Client: Which surface of thymidylate kinase does this 64-residue minibinder cover?

The target sequence is: MAYVISLQGPMASGKTTLAKRLERCGFSVIYENPYPIVEKRKRLKLDMNSKEGFIANQKMFIEAKIKDFQNAKGSVVIFDRGPEDIEFYTLFYPMVIGKEWDIEIELKDELYKLRECRSDAIFYLDVSESNLYDRKNNDRTRNRSTFEEQFKLVETEKDWYKQFPVTYVDTNRLAVDALESYFAKWLKGRGV

The starting binder is: SRTPESILPALLTLIPLTESERYRNSPEYRRKVDRARELAMLWAATGSPEAEREMLRLFFQAMQ

The two are predicted to dock like this:
């Protein structure tokens, strides 16, 4: 069973750059790839503002993530966004836009399986609220929404992640010299 | 001990080691860093105290 690490953070956070750096170090990385699902929802002509369209879309993303998680190979695997992010969006987006869709009932089986796919660690690249706007405009895994809705999602997302094994990282510490300083400090704390 | 707070820094530490000129130019250094990565992965997956100790020893050596 793989030890699963998920990288979280908005697109402008350097998350994908960090994932690529870790892959070059020799770690197994599974990248977020929404394109096949986006193409399928276009072929199906899903109304992304309807309950039925949202549910159909989320089923596809949930199933894809479960497949990636179950097929993860190696002792350590790094995900470019983890199962917890898809669960968050599925549960909280309707509430943010004022819809009382019965998501837990409609997606009961999918959510049950998704909840079995937990990251062992979550590495969250903490960024300013200015990146909320970039996240809205560039996130192909989520419905497009207003700035006000995205702001509500960010506040709820911060609360959501409190329940998981999250380590927050200041993105300025990803430069080589900053990482070396961080490592030296970490080793000292371990008694070396 | 093996926790998310301890595993993530260990994995991040491999970035400057593998991006260094020393890693590119010294097969002996490269082997040391590659071994440390293997031990970090074993430690993350299993919690092996032996993997942790040897990983930390190699990290310390790689920083010198």

Consultant: It covers a largely hydrophobic patch formed by two target helices and the neighbouring strands and loops, using its own helices 1, 3 and 4. All the structures and binding effects we discuss are computed, not measured.

Client: Is the variant with R37M and F60I predicted to be the better binder?

Consultant: No, far worse, with no reliable placement on the target. The binder's Arg37 hydrogen-bonds to the backbone of target Cys25, which methionine's side chain cannot do. Isoleucine also reshapes the contact with target Val192, so either substitution could be responsible.

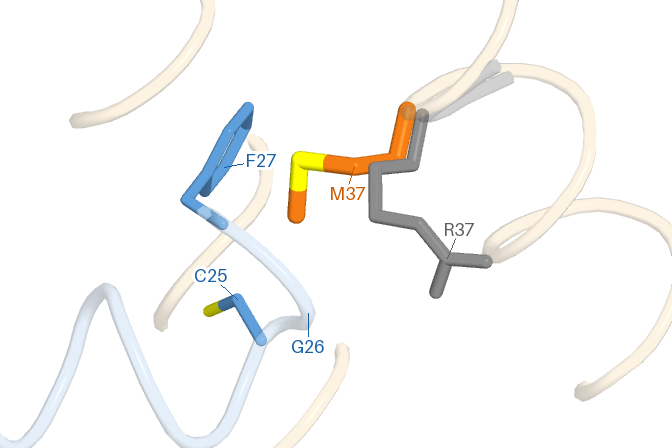
R37M overlaid on the earlier pose near target Cys25, Gly26 and Phe27, with the old side chain gray, the new one orange and target residues blue. Here and below, any dashes link polar atoms that lie close in one sampled model; the text goes by what most predictions agree on, which may be fewer bonds.

Client: What is the expected outcome of P4F with E19D?

Consultant: Probably much weaker binding, and no dependable pose. The binder's Pro4 rests against target Ala121 and Pro165, where phenylalanine may be too bulky. Aspartate shortens the side chain that forms a salt bridge with target Arg21.

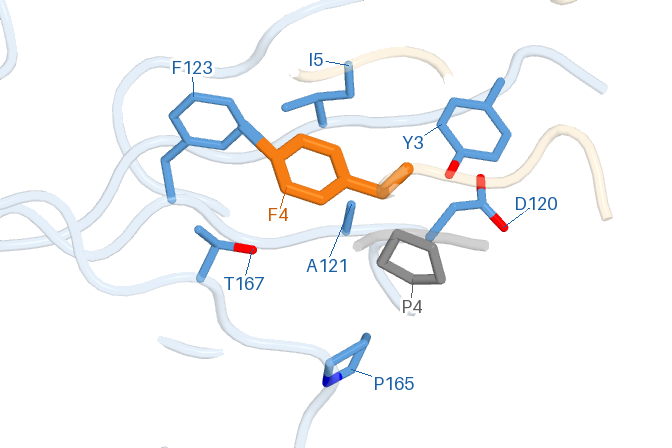
P4F near target Tyr3, Ala121, Phe123 and Pro165.

Client: Would T3I with S6T bind better or worse than the best design so far?

Consultant: Far worse, by prediction, with the pose uncertain. The binder's Thr3 has no stable target contact and its Ser6 only grazes target Trp186 and Arg190, so the contacts don't explain this.

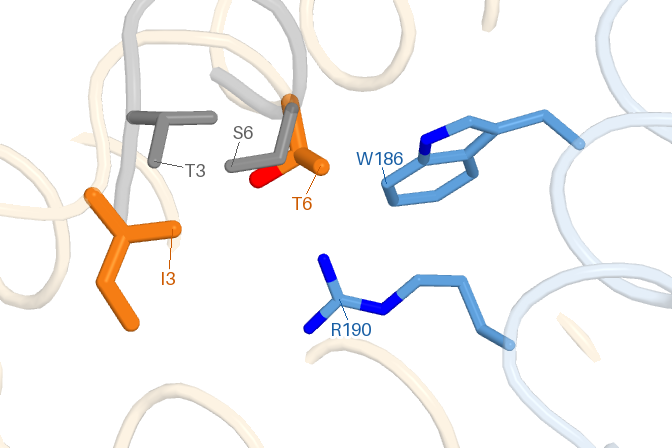
S6T and T3I overlaid on the earlier pose, with target Trp186 and Arg190.

Client: Is P4K with E52D predicted to bind better?

Consultant: No, far worse, and it finds no convincing position. Lysine brings charge to a nonpolar contact with target Ala121 and Pro165, while aspartate may fall short of target Arg190, the salt-bridge partner of the binder's Glu52.

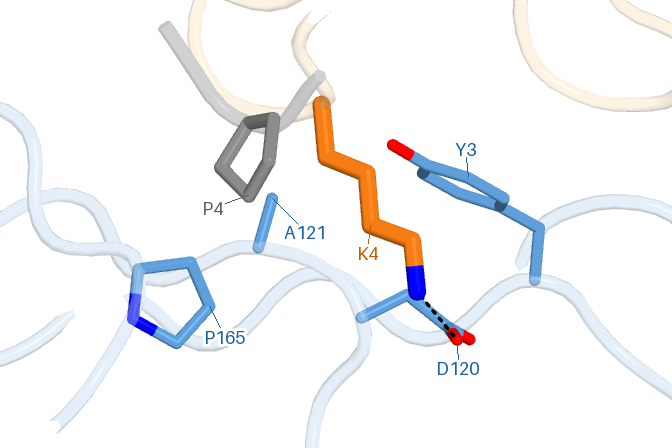
P4K near target Tyr3, Asp120, Ala121 and Pro165.

Client: What should we expect from S6E with A10Y?

Consultant: Probably greatly diminished binding, without a trustworthy pose. Both original side chains are small and skim target Trp186, so larger ones may crowd its ring.

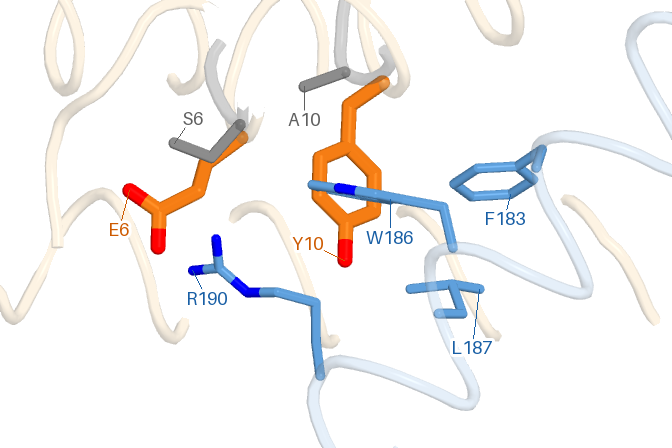
S6E and A10Y overlaid on the earlier pose, with target Phe183, Trp186, Leu187 and Arg190.

Client: Would E5Q with M41R bind better or worse?

Consultant: Much worse, the prediction says, with no settled placement. The binder's Glu5 only brushes the target, but its Met41 lies against target Phe27 and Val76, where arginine's bulky charged tip may fit poorly.

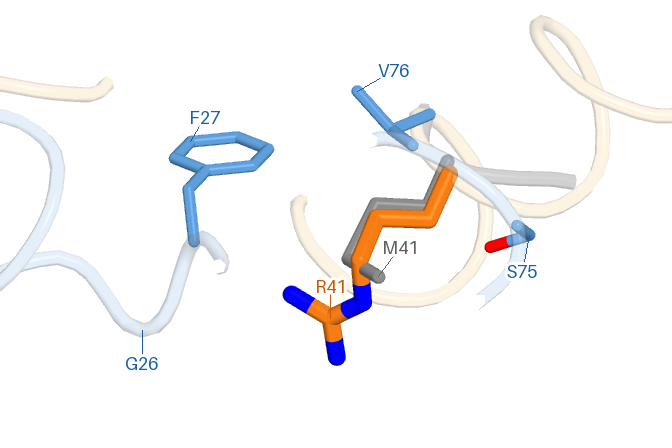
M41R overlaid on the earlier pose, with target Gly26, Phe27, Ser75 and Val76.

Client: Is L14Q with A44N predicted to be an improvement?

Consultant: No, it is far worse and cannot be placed reliably. The binder's Leu14 meets target Phe27, and its Ala44 meets target Tyr3. Polar amides probably suit those aromatic surfaces less well.

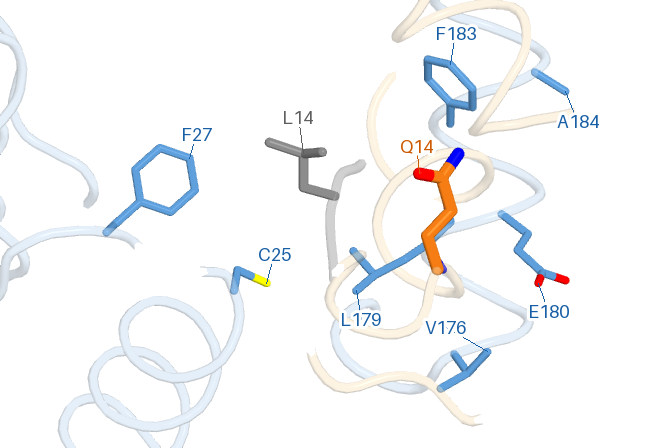
L14Q overlaid on the earlier pose, with target residues including Cys25, Phe27 and Phe183.

Client: What is the expected outcome when L14Q is paired with E5I?

Consultant: Probably far weaker binding, again with an unresolved pose. Losing the leucine against target Phe27 is the common thread, though neither variant isolates that substitution.

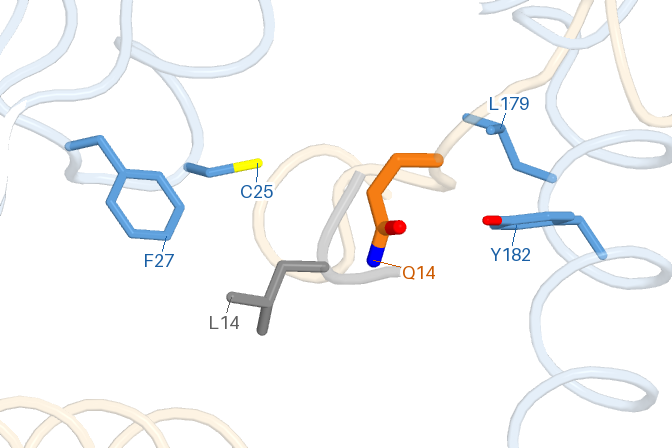
L14Q overlaid on the earlier pose, with target Cys25, Phe27, Leu179 and Tyr182.

Client: Would M41Q with F60K bind better or worse?

Consultant: Far better, by prediction, and it becomes the best design so far. The binder's Gln41 still touches target Phe27 and Val76, and its Lys60 still touches target Val192, so the contacts don't explain the gain. Perhaps these flexible chains suit the patch's rim, offering carbon to the target and polar tips to water.

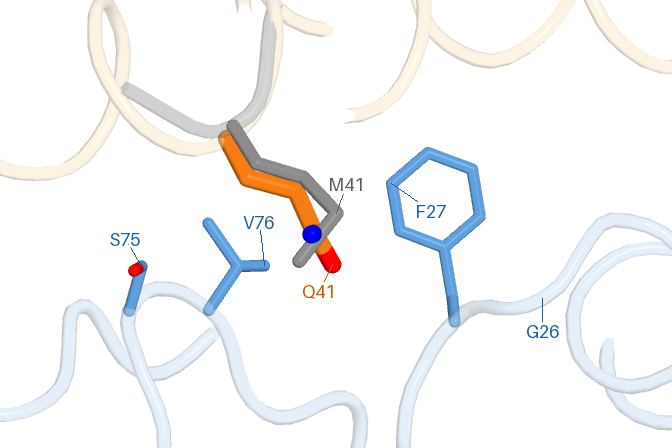
M41Q near target Gly26, Phe27, Ser75 and Val76.

Client: With those two carried forward, is I7V with L14D predicted to bind better?

Consultant: No, far worse, with no credible pose. Valine shortens the side chain reaching target Tyr3, and aspartate puts a charge where leucine covers target Phe27. Both plausibly cost hydrophobic contact.

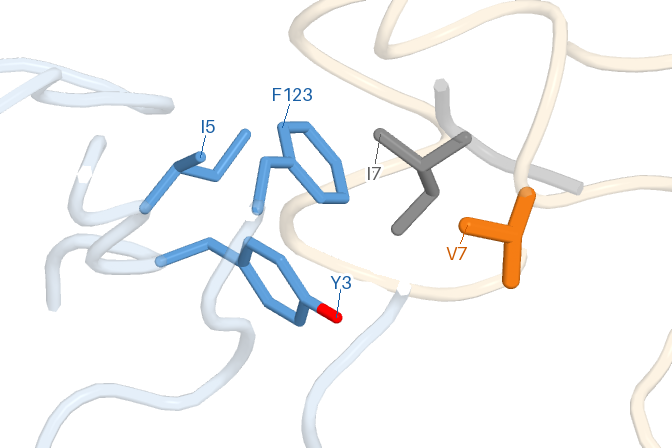
I7V overlaid on the earlier pose, with target Tyr3, Ile5 and Phe123.

Client: What is expected of I15D with Q41I?

Consultant: Probably much poorer binding, and its position is uncertain. The binder's Ile15 nestles among target Arg21, Leu22 and Cys25, where aspartate offers little nonpolar surface. Branched isoleucine may also fit against target Phe27 and Val76 less well than glutamine.

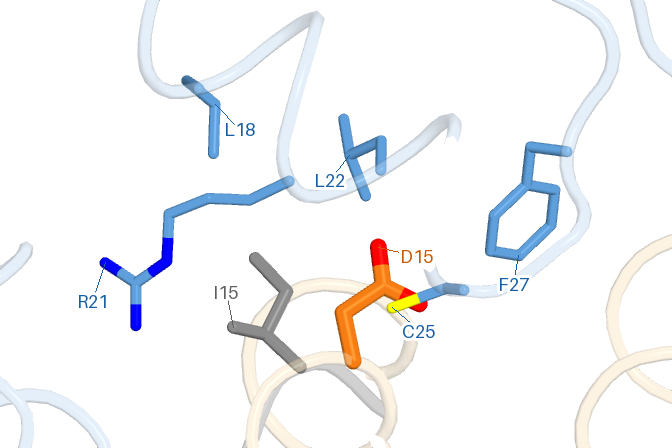
I15D overlaid on the earlier pose, with target Leu18, Arg21, Leu22, Cys25 and Phe27.

Client: Would L14K with M63E bind better or worse?

Consultant: Worse, in the prediction, and in a different pose. The binder's Leu14 and Met63 cover target Phe27 and Phe183 respectively, whereas neither charged replacement holds a lasting contact. That suggests these rings favor nonpolar partners.

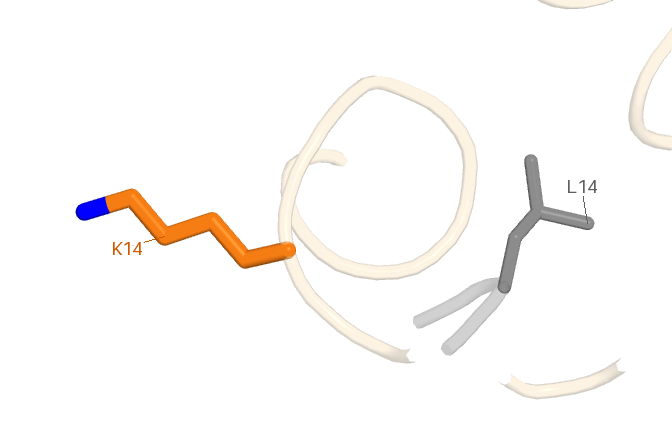
L14K with the old binder overlaid on the new pose, and no target residue close enough to draw.

Client: Is T13L with R37W predicted to be the better binder?

Consultant: No, far worse, with no firm placement. Leucine could plausibly suit target Phe183, which the binder's Thr13 touches. Tryptophan, however, is unlikely to reproduce arginine's hydrogen bond to the target's Cys25 backbone, which may be the greater problem.

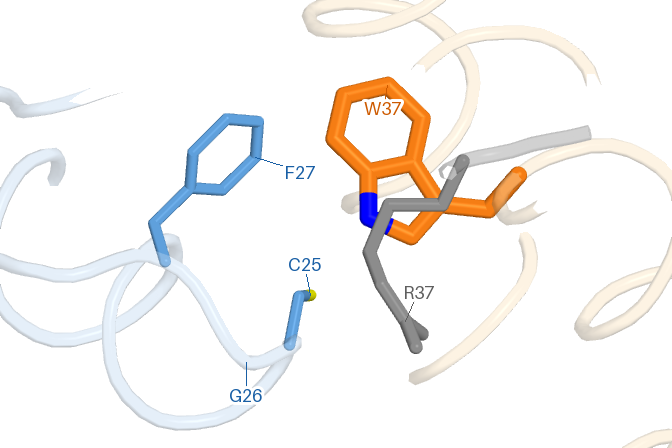
R37W near target Cys25, Gly26 and Phe27.

Client: What is the expected outcome of L12R with I15V?

Consultant: Probably far weaker binding, with the binder shifted elsewhere. Its Leu12 leaves target Leu179 and Tyr182, and the arginine forms salt bridges with target Asp85 and Glu157. Its Val15 meets target Gln150 and Val154 instead of the groove by Leu22. New salt bridges apparently don't compensate for the original hydrophobic fit.

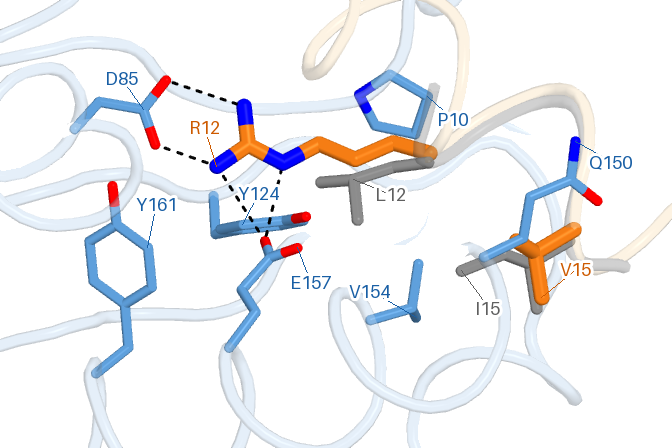
L12R and I15V with the old binder overlaid on the new pose, near target Asp85, Gln150, Val154 and Glu157.

Client: Would T13I with P16E bind better or worse?

Consultant: Better, by prediction, so both are kept. The binder's Ile13 retains threonine's contact with target Phe183 and adds Trp186. Its Glu16 reaches target Leu179, where proline had no steady partner, and its Leu11 gains target Leu22 and Phe123. Broader nonpolar contact and removing a proline from helix 1 could both contribute.

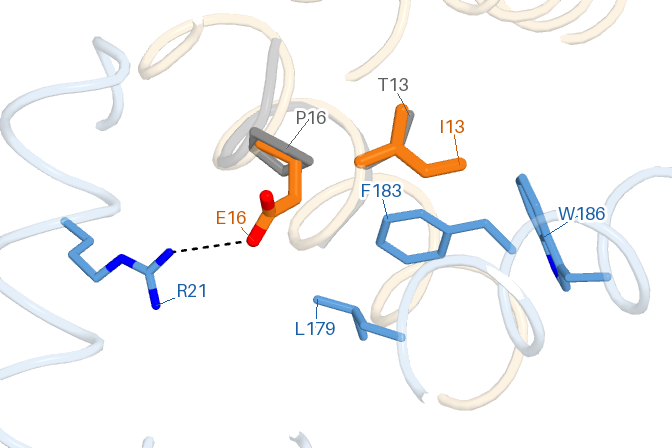
P16E and T13I near target Arg21, Leu179, Phe183 and Trp186.

Client: Is P9F with L42K predicted to improve on that?

Consultant: Yes, it is better and becomes the best design so far. Where the binder's Pro9 touches target Tyr182 and Trp186, phenylalanine meets Tyr182 and Leu179. The binder's Ser6 and Ala10 now lie against target Trp186, though some other contacts lapse, including binder Leu11 with target Phe123. The ring may fill this hydrophobic surface better. Binder position 42 has no consistent contact either way, but lysine could help indirectly.

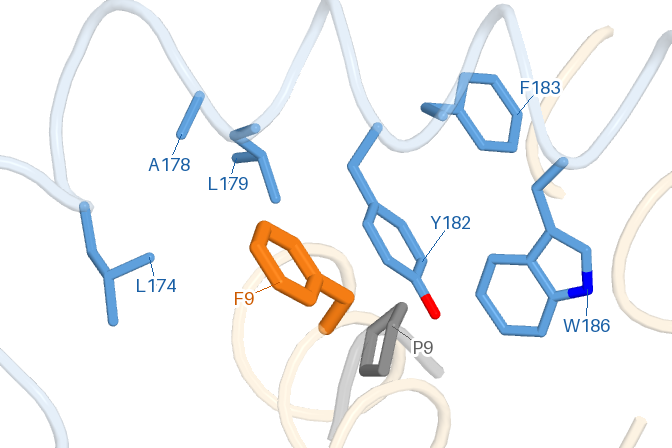
P9F near target residues including Leu179, Tyr182, Phe183 and Trp186.

Client: What should we expect from E5F with L12H?

Consultant: Probably diminished binding. The binder's Phe5 touches target Tyr182 just as glutamate does, but its His12 loses leucine's contact with target Leu174. Binder Phe9 gains target Phe183 and Trp186, while binder Pro4, Ala10 and Ile13 each lose a contact. Helix 1 may be seated less well.

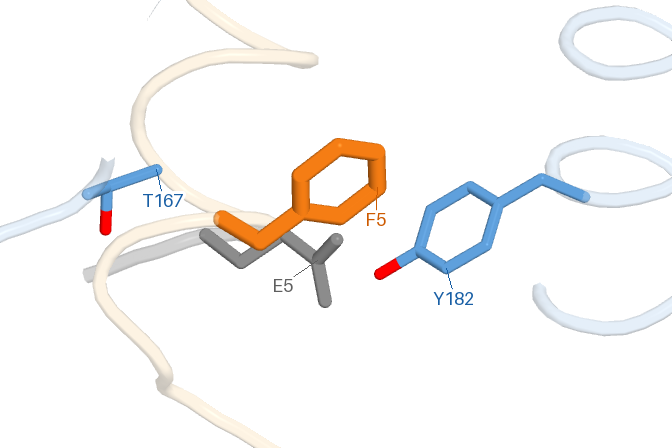
E5F near target Thr167 and Tyr182.

Client: Which design is best overall?

Consultant: The one carrying P9F, T13I, P16E, M41Q, L42K and F60K. It is predicted to bind far better than the starting design, with a confidently modelled interface.

Its sequence is: SRTPESILFALLILIELTESERYRNSPEYRRKVDRARELAQKWAATGSPEAEREMLRLFKQAMQ

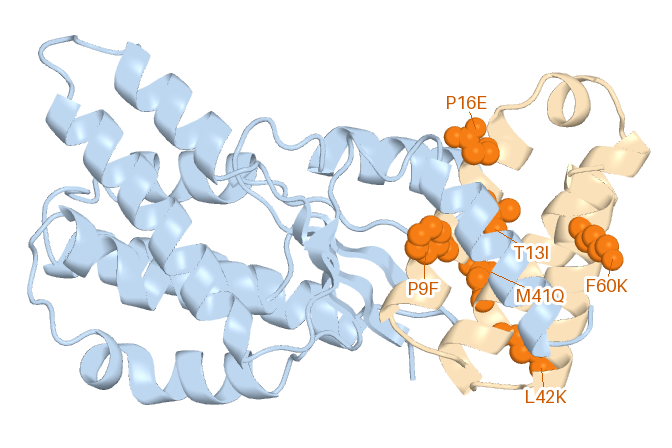
The final complex, with the target pale blue, the binder pale orange and side chains that differ from the start as orange spheres.

Client: So what does this target want from a binder?

Consultant: Substitutions come in pairs here, so individual roles are inferred. The predictions favor a hydrophobic face on the binder's helix 1: Ile7 against target Tyr3, Leu11, Leu14 and Ile15 around target Leu22 and Phe27, and Phe9, Leu12 and Ile13 around target Leu174, Leu179, Tyr182 and Phe183. The binder's Leu56, Phe59 and Met63 also cover target Phe183, and its small Ser6 and Ala10 leave room for target Trp186.

Around that core, they favor polar side chains with reach. In the final model, binder Glu16 and Glu19 pair with target Arg21, and binder Glu52 with target Arg190. Binder Arg37 and Lys60 hydrogen-bond to the target backbone at Cys25 and Val192, while binder Gln41 lies over target Phe27 and Val76.

They argue against polar or charged residues at binder positions 12, 14 and 15, bulky ones at 4, 6 and 10, replacing Arg37, and shortening the salt-bridging Glu19 or Glu52.